# A minibinder on the sheet of a Nudix hydrolase domain

The binder covers a face of a Nudix hydrolase domain-containing protein made of β-strands, their adjoining loops and parts of nearby helices. The binder, 78 residues long, lays two helices across this surface and pairs a strand with the edge of the sheet. Nothing here is measured: the structures and all effects on binding are computed predictions.

Target sequence: MASPGSQRKAFSVAIFARHQARVLLIHHHRLKTWLPVGGELEEGETPLQAAHRELREETGLSGKFVESQSSVHGTPNGFIGYEEHAAGSKGLHMNFCFLADVDTDVIKPNEEFSNIRWVSSSTEIEDAPLNVKQILSKIL

Starting binder: DDDDDDDAKFIAAIVFILFEELFEAYGQGKISKEDFENAAEYLADILRKNAKPIYFRDENGNEYFSFFLFDDDDYDDQ

Folding the sequences together gives this model.
């Protein structure tokens, strides 16, 4: 007898796109905070596949996902973190974070974001979440 | 004191590999949604307990955890 699922879970990705010691952040109009590019996984994708797709869809960029410095052979390039948060009626969001080096800072306009910014230091942005600032301090 | 940090990065790297394999198997129809969800929760729990999570809060006051895979040698740290 199968137990019904009592929690909804959604997987998503976030990508820190880096160009010449600057990282792309977007300002979410509703959240009023600076976040990396990202989105939910589509059916059939792995997190790494979704990260490549979201980066291309949101910015037009293709990135070289940074080689992991872990001692474990086979670690997927670009993985730099993981986060979970409750999304109200959408359930639990399980978010995989990636770092990708890109070869240009020229991106397509995106009407869904209120602003974009390429930052060169974690101290440039006061209204970003703590984990975003901590990542910036490690990758810049 | 650096041994705990290296252990956390090692565990996280293994869990990331397992997540990629898990998602691939699910996308290929090799496991049920229920088995996928149970396995994903198990992997996430390993991260929560072993990867030195960092917590942050969104605009609604909800708390989340995160962790990072960074080698101290990868970046200049003045």
């Amino acid at each position: 007898m199968a137990s019904p699922g009592s929690q909804r879970k959604a997987f998503s990705v976030a990508i820190f796109a880096r160009h010449q010691a600057r990282v792309l952040l977007i300002h979410h109009h509703r959240l009023k905070t600076w976040l990396p590019v990202g989105g939910e996984l589509e059916e059939g994708e792995t997190p790494l596949q979704a990260a490549h797709r979201e980066l291309r869809e949101e910015t037009g960029l293709s990135g070289k996902f940074v080689e992991s410095q872990s001692s474990v052979h086979g670690t997927p390039n670009g993985f730099i973190g993981y986060e979970e948060h409750a999304a109200g009626s959408k359930g639990l969001h399980m978010n995989f974070c990636f770092l990708a080096d890109v070869d240009t800072d020229v991106i397509k306009p995106n009407e869904e974001f209120s602003n974009i910014r390429w930052v060169s230091s974690s101290t440039e942005i006061e209204d970003a979440p703590l984990n975003v600032k901590q990542i910036l301090s490690k990758i810049l | 004191d650096d041994d705990d940090d290296d252990d956390a990065k090692f565990i996280a790297a293994i869990v990331f590999i397992l997540f990629e394999e898990l998602f691939e198997a699910y996308g290929q129809g090799k496991i049920s949604k229920e088995d996928f969800e149970n396995a994903a929760e198990y992997l996430a729990d390993i991260l929560r307990k072993n990867a030195k999570p960092i917590y942050f809060r969104d605009e609604n006051g909800n708390e989340y955890f995160s962790f990072f895979l960074f080698d101290d040698d990868d970046y200049d740290d003045q």

Each round makes swaps in the reference, the best design so far, and only a predicted gain is carried forward. Swapped residues are always the binder's, and the residues they contact are the target's.

## Round 1

Phe23→Lys replaces a first-helix ring nestled among target Phe11, Leu41, Thr46, Pro47 and Phe96. Phe68→Leu replaces a strand residue lying on Gln134 and Ile135. The predicted result is a large loss of binding, and no reliable complex emerges. A charge in that mostly nonpolar pocket is a plausible cause.

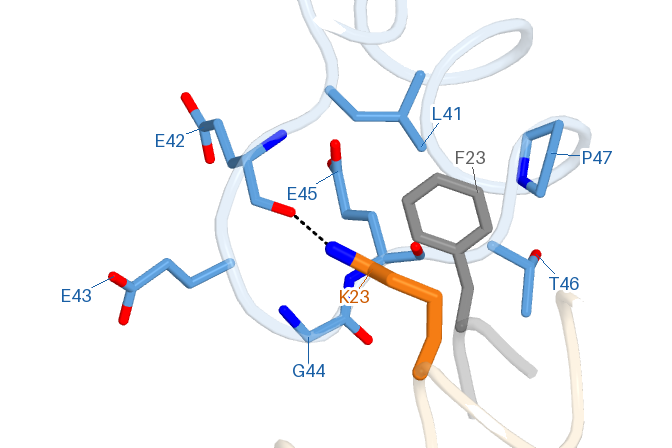
Phe23→Lys near target Leu41, Thr46 and Pro47, with the old side chain gray, the new one orange and target residues blue. Dashes in these pictures mark polar contacts in a single prediction; the text counts only contacts that most of the models share.

## Round 2

Ala12→Leu enlarges a helix residue with no lasting contact, Tyr64→Trp a strand residue on target Glu84 and His85, while Tyr75→Leu alters a loop residue on Lys138. Together they shift predicted binding favorably and enter the reference. Leu12 reaches Phe79, Trp64 lies on Glu83 and His85, and Leu75 meets Gln134. Binder Phe16 trades Tyr82 for Pro47, Pro76 and Phe98, so fuller nonpolar packing may explain the gain.

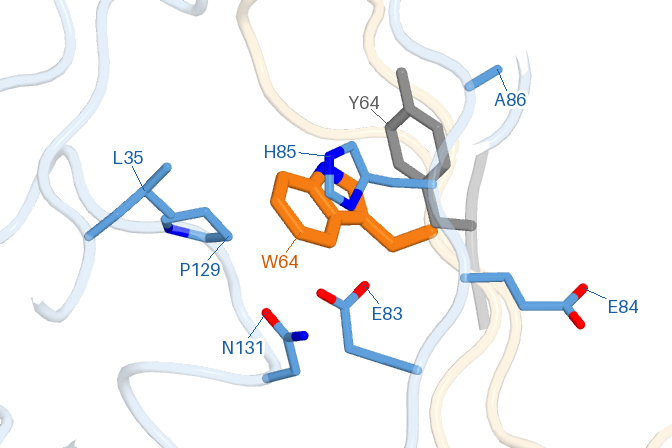
Tyr64→Trp beside target Glu83, Glu84 and His85.

## Round 3

Phe19→Ala trims a ring on target Phe96, and Phe65→Arg alters a residue backbone-paired with Glu84. Leu69→Pro changes one that touches Phe79 and pairs with Ile80; Asp74→Gly, one grazing Lys138. Engagement is predicted to fade. Arg65 gains a salt bridge to Glu84, but Pro69 loses its contacts. Proline has no amide hydrogen and restricts the backbone, which probably disrupts the pairing.

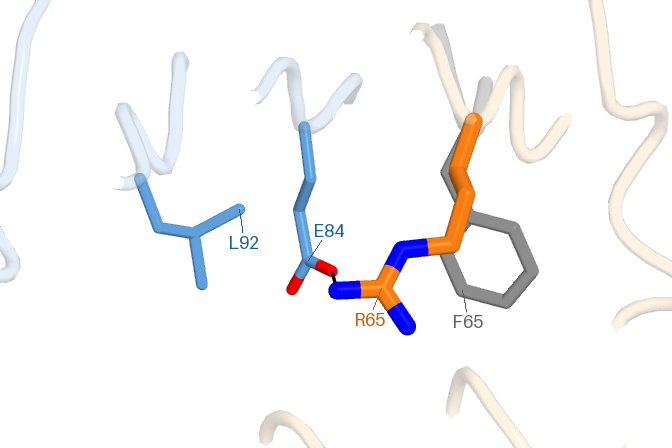
Phe65→Arg with target Glu84 and Leu92.

## Round 4

Phe19→Ile and Phe23→Tyr change neighboring helix rings that both touch target Phe96. The modelled interaction becomes much weaker. Ile19 adds Phe11 and Pro47, while Tyr23 gives up Pro47 and Phe96 and meets Glu45. The pocket may have no room for a hydroxyl, though either swap could be responsible.

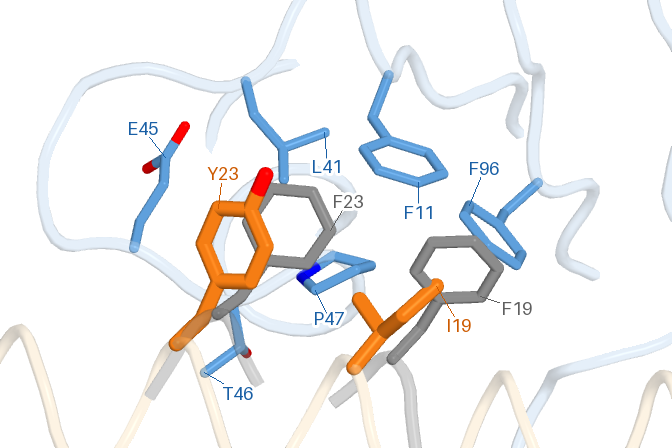
Phe23→Tyr and Phe19→Ile among target Phe11, Pro47 and Phe96.

## Round 5

Phe56→Tyr changes a strand ring on target Pro129, Leu130 and Asn131; Phe65→Tyr changes the backbone partner of Glu84. The computed verdict is favorable, and both are kept. Tyr65 now also packs against Glu84, while Tyr56 retains only Leu130. These more polar surroundings may suit hydroxyls, but the contacts hardly explain the gain.

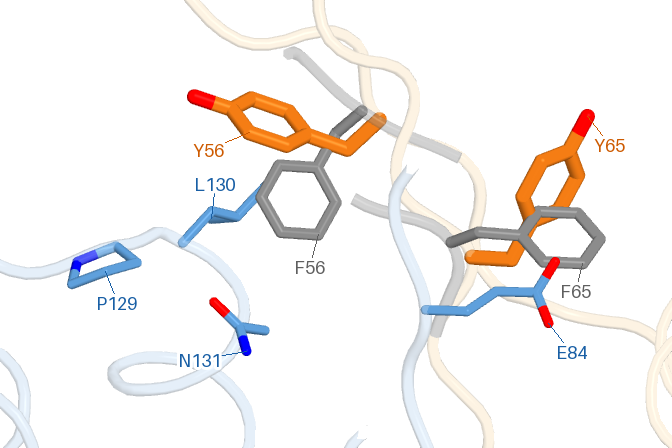
Phe65→Tyr and Phe56→Tyr with target Glu84, Leu130 and Asn131.

## Round 6

Asp1→Ser alters the free terminus, Phe10→Lys a contact with target Val72, and Glu41→Asp one with Lys9. Phe70→Trp enlarges a loop ring on Ile80, Lys138 and Ile139. The set raises predicted binding and becomes the reference. Lys10 still touches Val72, Asp41 forms a salt bridge with Lys9, and Trp70 keeps both isoleucines. The charge pair and broader ring may each contribute.

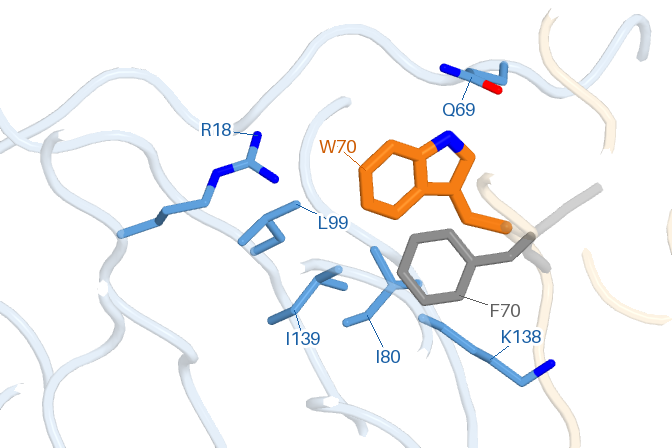
Phe70→Trp near target Ile80, Lys138 and Ile139.

## Round 7

Ala13→Val enlarges a contact with target Val72 and Thr75, and Glu20→Asp shortens an acid hydrogen-bonded to Thr46 and the Leu48 backbone. Phe23→Gln alters the pocket ring; Phe68→Met, the ring on Gln134, Ile135 and Lys138. The prediction is a large loss. The binder shifts, Asp20 forms neither hydrogen bond, and Gln23 touches only Leu41. Lost reach and a poorly filled pocket probably compound each other.

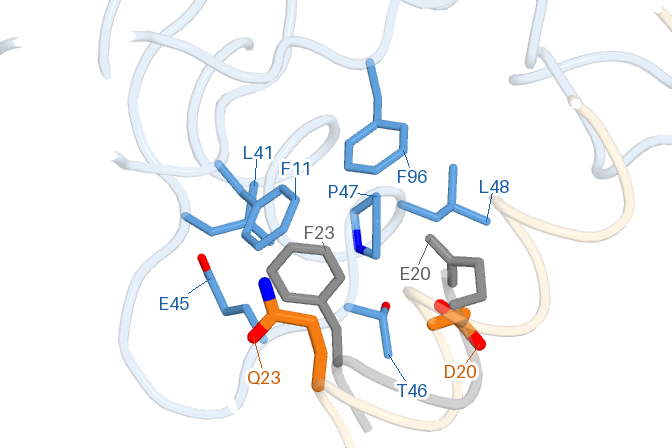
Phe23→Gln and Glu20→Asp near target Leu41, Thr46 and Leu48.

## Round 8

Glu34→Ile changes a residue without contacts. Glu63→Ala, Asp72→Asn and Gln78→Pro change residues that merely brush target Glu84 to Ala86, Lys138 and Gln69, respectively. They leave predicted binding where it was. None makes a firm contact afterward, suggesting that these positions carry little load.

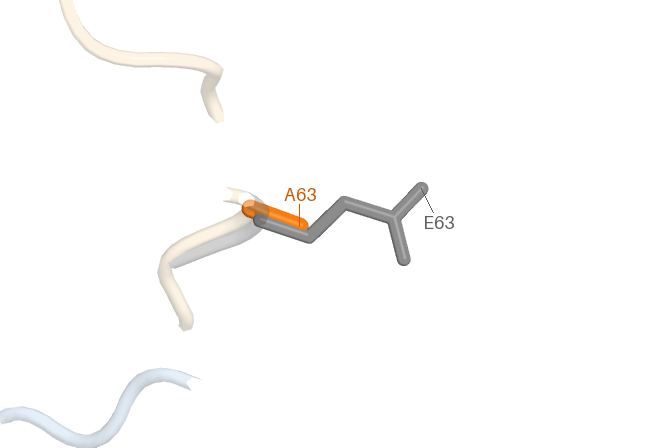
Glu63→Ala, with no target residue near enough to draw.

## Round 9

Phe16→His changes a helix ring surrounded by target Pro47, Pro76, Phe79, Phe96 and Phe98. Asp41→Tyr replaces the salt-bridge partner of Lys9, and Glu63→Ser a peripheral residue. Engagement is expected to weaken. His16 loses Pro47 and Phe98; Tyr41 hydrogen-bonds to the Leu92 backbone but forfeits the salt bridge. A smaller, polar ring probably suits this aromatic cluster poorly.

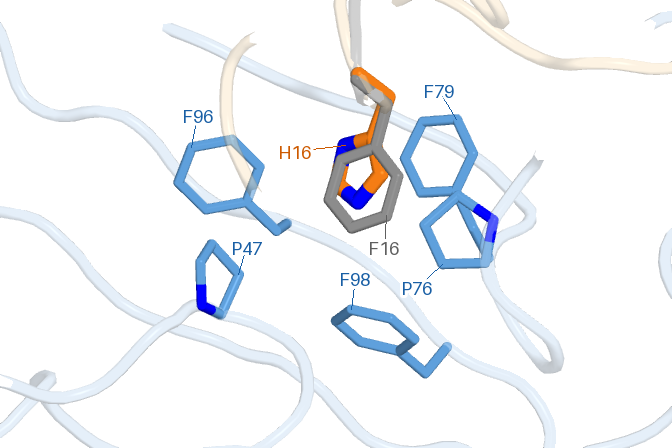
Phe16→His among target Pro76, Phe79, Phe96 and Phe98.

## Round 10

Glu20→Ala removes the acid bonded to target Thr46 and Leu48. Tyr56→Met replaces a ring that, in the current reference, touches Leu130 and hydrogen-bonds to Asn131. Ala40→Ser sits by Lys9, and Asp72→Glu near Lys138. The predicted interaction is weaker. Ser40 meets Phe11 and Met56 still packs, but positions 20 and 56 lose their hydrogen bonds, a likely cost.

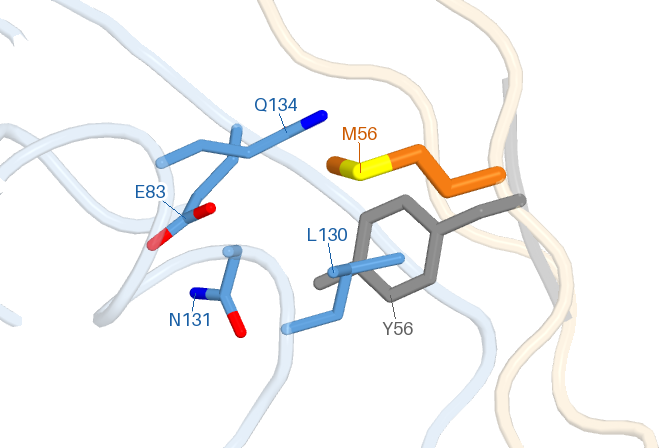
Tyr56→Met beside target Leu130 and Asn131.

## Round 11

Ile17→Val shortens a helix residue on target Gly74 and Thr75, and Ala40→Met lengthens one on Lys9. The computed verdict is neutral. Val17 only skims the loop, while Met40 reaches Met94. The changes may offset each other, or both may matter little.

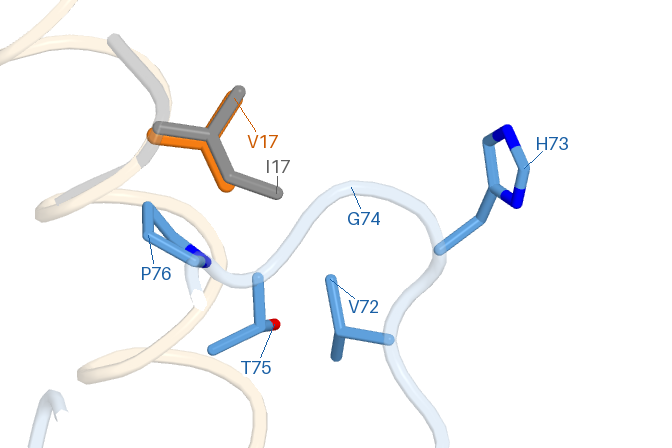
Ile17→Val along the target loop from Val72 to Pro76.

## Round 12

Asn38→Asp changes a residue without contacts, and Phe68→Tyr the ring on target Gln134, Ile135 and Lys138. Predicted binding holds steady. Tyr68 keeps only Ile135, which may be the partner that matters most.

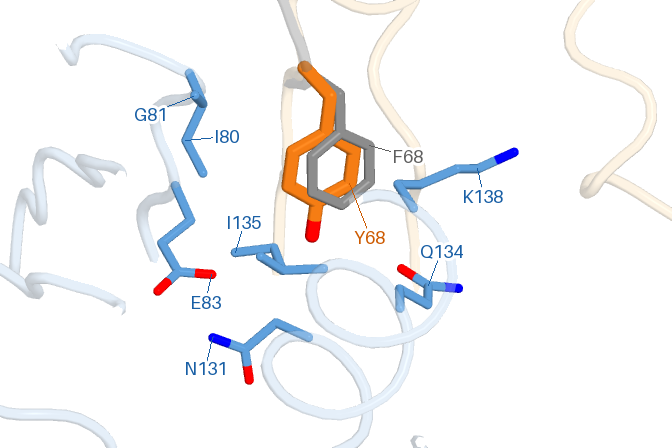
Phe68→Tyr near target Gln134, Ile135 and Lys138.

## Round 13

Ala40→Met, by target Lys9, and Phe68→Tyr, on Gln134, Ile135 and Lys138, return with Asp2→Ala, away from the interface. The prediction is parity with the reference. Met40 touches Lys9 and Met94, and Tyr68 hydrogen-bonds to Glu83. That bond may only repay the cost of displacing water.

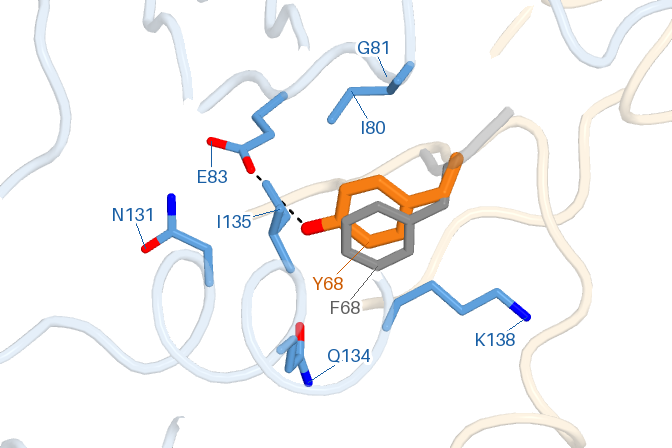
Phe68→Tyr with target Glu83 and Ile135.

## Round 14

Phe19→Trp enlarges a ring now on target Met94 and Phe96, and Glu24→Asp shortens an acid grazing Thr46. Phe67→Leu replaces a strand residue that both pairs with and packs on Tyr82. Modelled binding shifts unfavorably. Trp19 adds Tyr82, while Leu67 keeps only the backbone bond. Lost aromatic packing or crowding by tryptophan could be responsible.

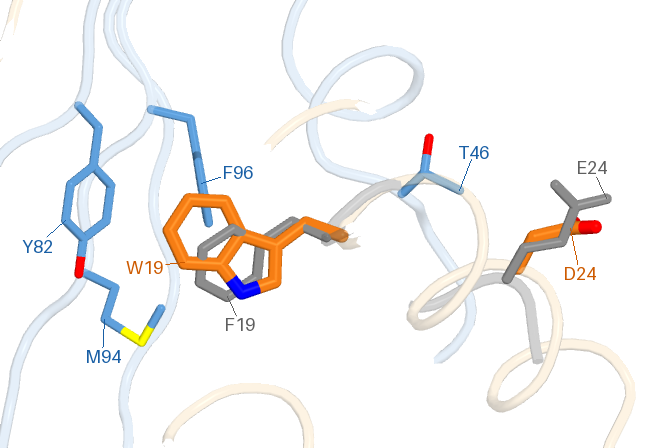
Phe19→Trp and Glu24→Asp with target Thr46, Tyr82, Met94 and Phe96.

## Round 15

Glu34→Lys and Glu63→Lys reverse charges with little or no target contact. Leu69→Ile reshapes a residue on target Ser70, Phe79 and Ile80. Predicted engagement fades sharply. Ile69 keeps its backbone bond but loses Ser70, and binder Asp41 loses its salt bridge. Branching near the backbone or the altered charge may matter; the contacts do not explain so large a drop.

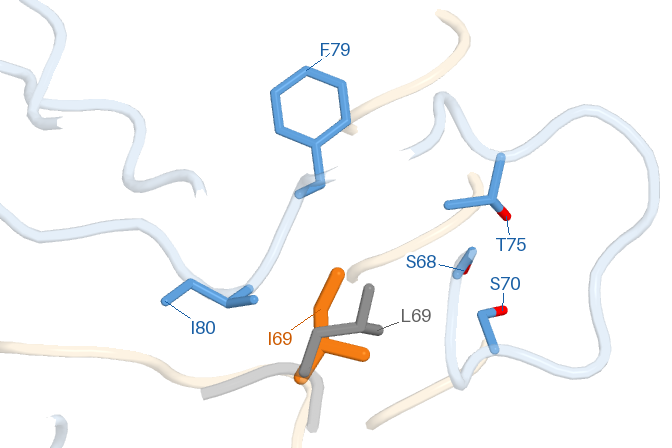
Leu69→Ile near target Ser70, Phe79 and Ile80.

## Round 16

Glu24→Val changes the residue skimming target Thr46, and Leu69→Ala trims the one on Ser70, Phe79 and Ile80. The computed interaction is weaker. Val24 stays marginal, and Ala69 retains the backbone bond but loses Ser70. With rounds 3 and 15, this suggests that leucine's shape matters here.

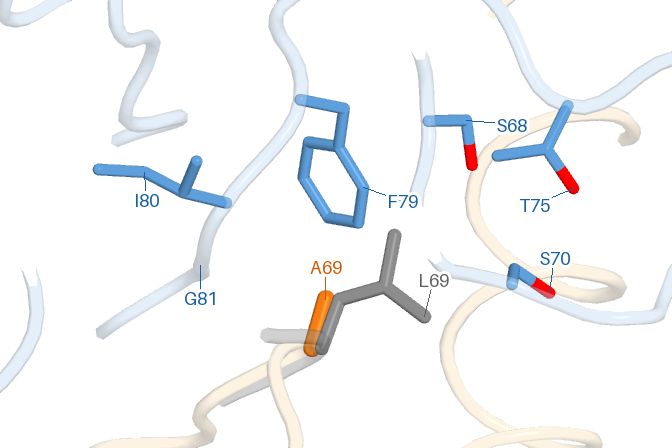
Leu69→Ala near target Ser70, Phe79 and Ile80.

## Round 17

Glu24→Phe and Gly27→Val add bulk to helix positions just brushing target Thr46 and Gly44. The predicted verdict is neutral. Phe24 packs against Thr46, and Val27 against Gly44 and Glu45. Nonpolar contact seems to earn little on this polar rim.

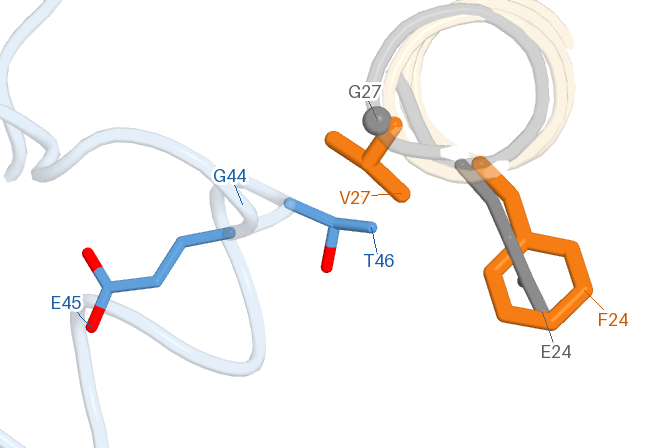
Gly27→Val and Glu24→Phe beside target Gly44, Glu45 and Thr46.

## Round 18

Leu12→Ile alters a contact with target Phe79, and Phe16→His the ring in the aromatic cluster. Tyr65→Lys and Phe67→Ile replace the strand partners of Glu84 and Tyr82. The set greatly lowers predicted binding. Both backbone pairings survive, but Ile12 hardly reaches Phe79, His16 loses Pro47, and Lys65 no longer packs on Glu84. Several packing losses probably add up.

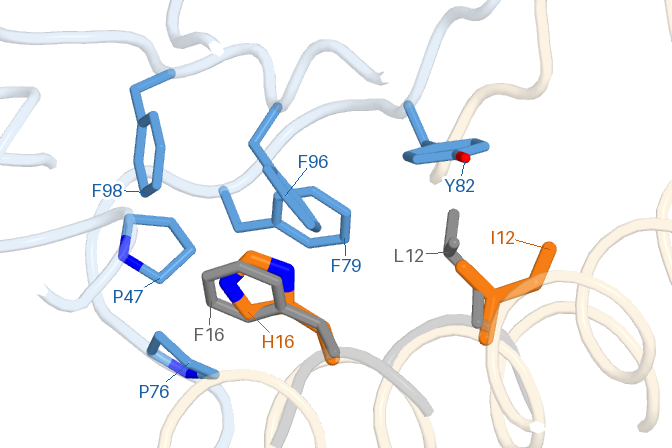
Phe16→His and Leu12→Ile near target Pro47, Phe79 and Phe96.

## Round 19

Glu24→Gln neutralizes the acid near target Thr46, and Arg48→Gln replaces the second helix's salt-bridge partner for Glu84. The result is predicted parity. Gln48 hydrogen-bonds to Glu84, so a neutral donor appears sufficient.

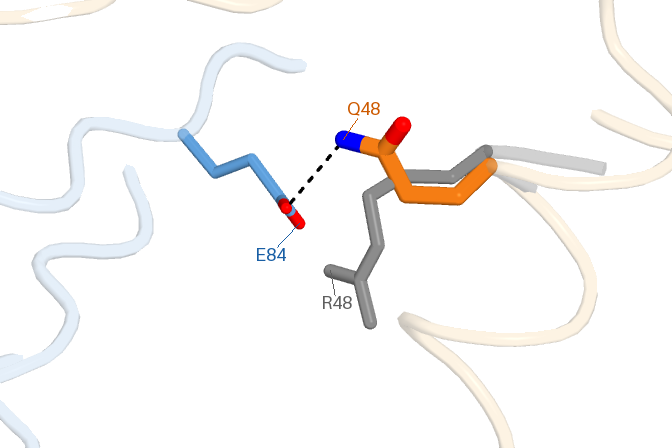
Arg48→Gln beside target Glu84.

## What the target asks of a binder

The best design carries the swaps of rounds 2, 5 and 6 and is predicted to bind far better than the start, with a confidently modelled interface.

Final binder: SDDDDDDAKKILAIVFILFEELFEAYGQGKISKEDFENAADYLADILRKNAKPIYYRDENGNEWYSFFLWDDDDLDDQ

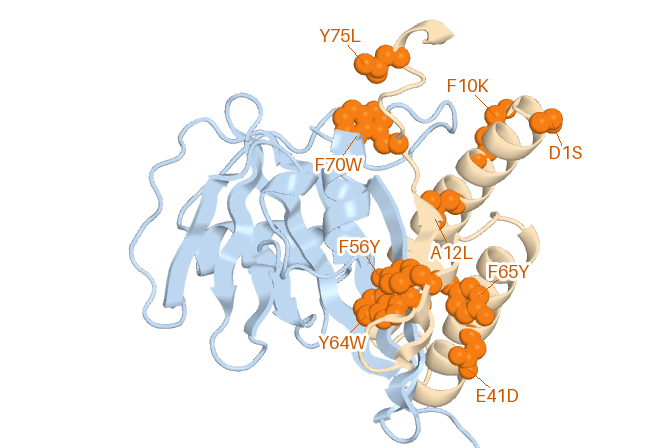
The final complex, with the target pale blue, the binder pale orange and side chains that differ from the start as orange spheres.

Because swaps always came in groups, each position's role is an inference. The predictions favor phenylalanine at binder positions 16, 19 and 23, filling the nonpolar surface around target Phe96, with Leu12 reaching target Phe79. Binder Glu20 supplies the length to hydrogen-bond with target Thr46 and Leu48.

Along the sheet edge, they favor backbone pairing through binder Tyr65, Phe67 and Leu69, flanked by Trp64 and Trp70, with either phenylalanine or tyrosine at 68. Binder Tyr56 suits target Asn131, and binder Asp41 complements target Lys9.

The predictions disfavor polar groups at binder positions 16 and 23, a shorter side chain at 20, loss of the ring at 67, and proline, isoleucine or alanine at 69. Extra bulk on the rim is tolerated but brings no predicted gain.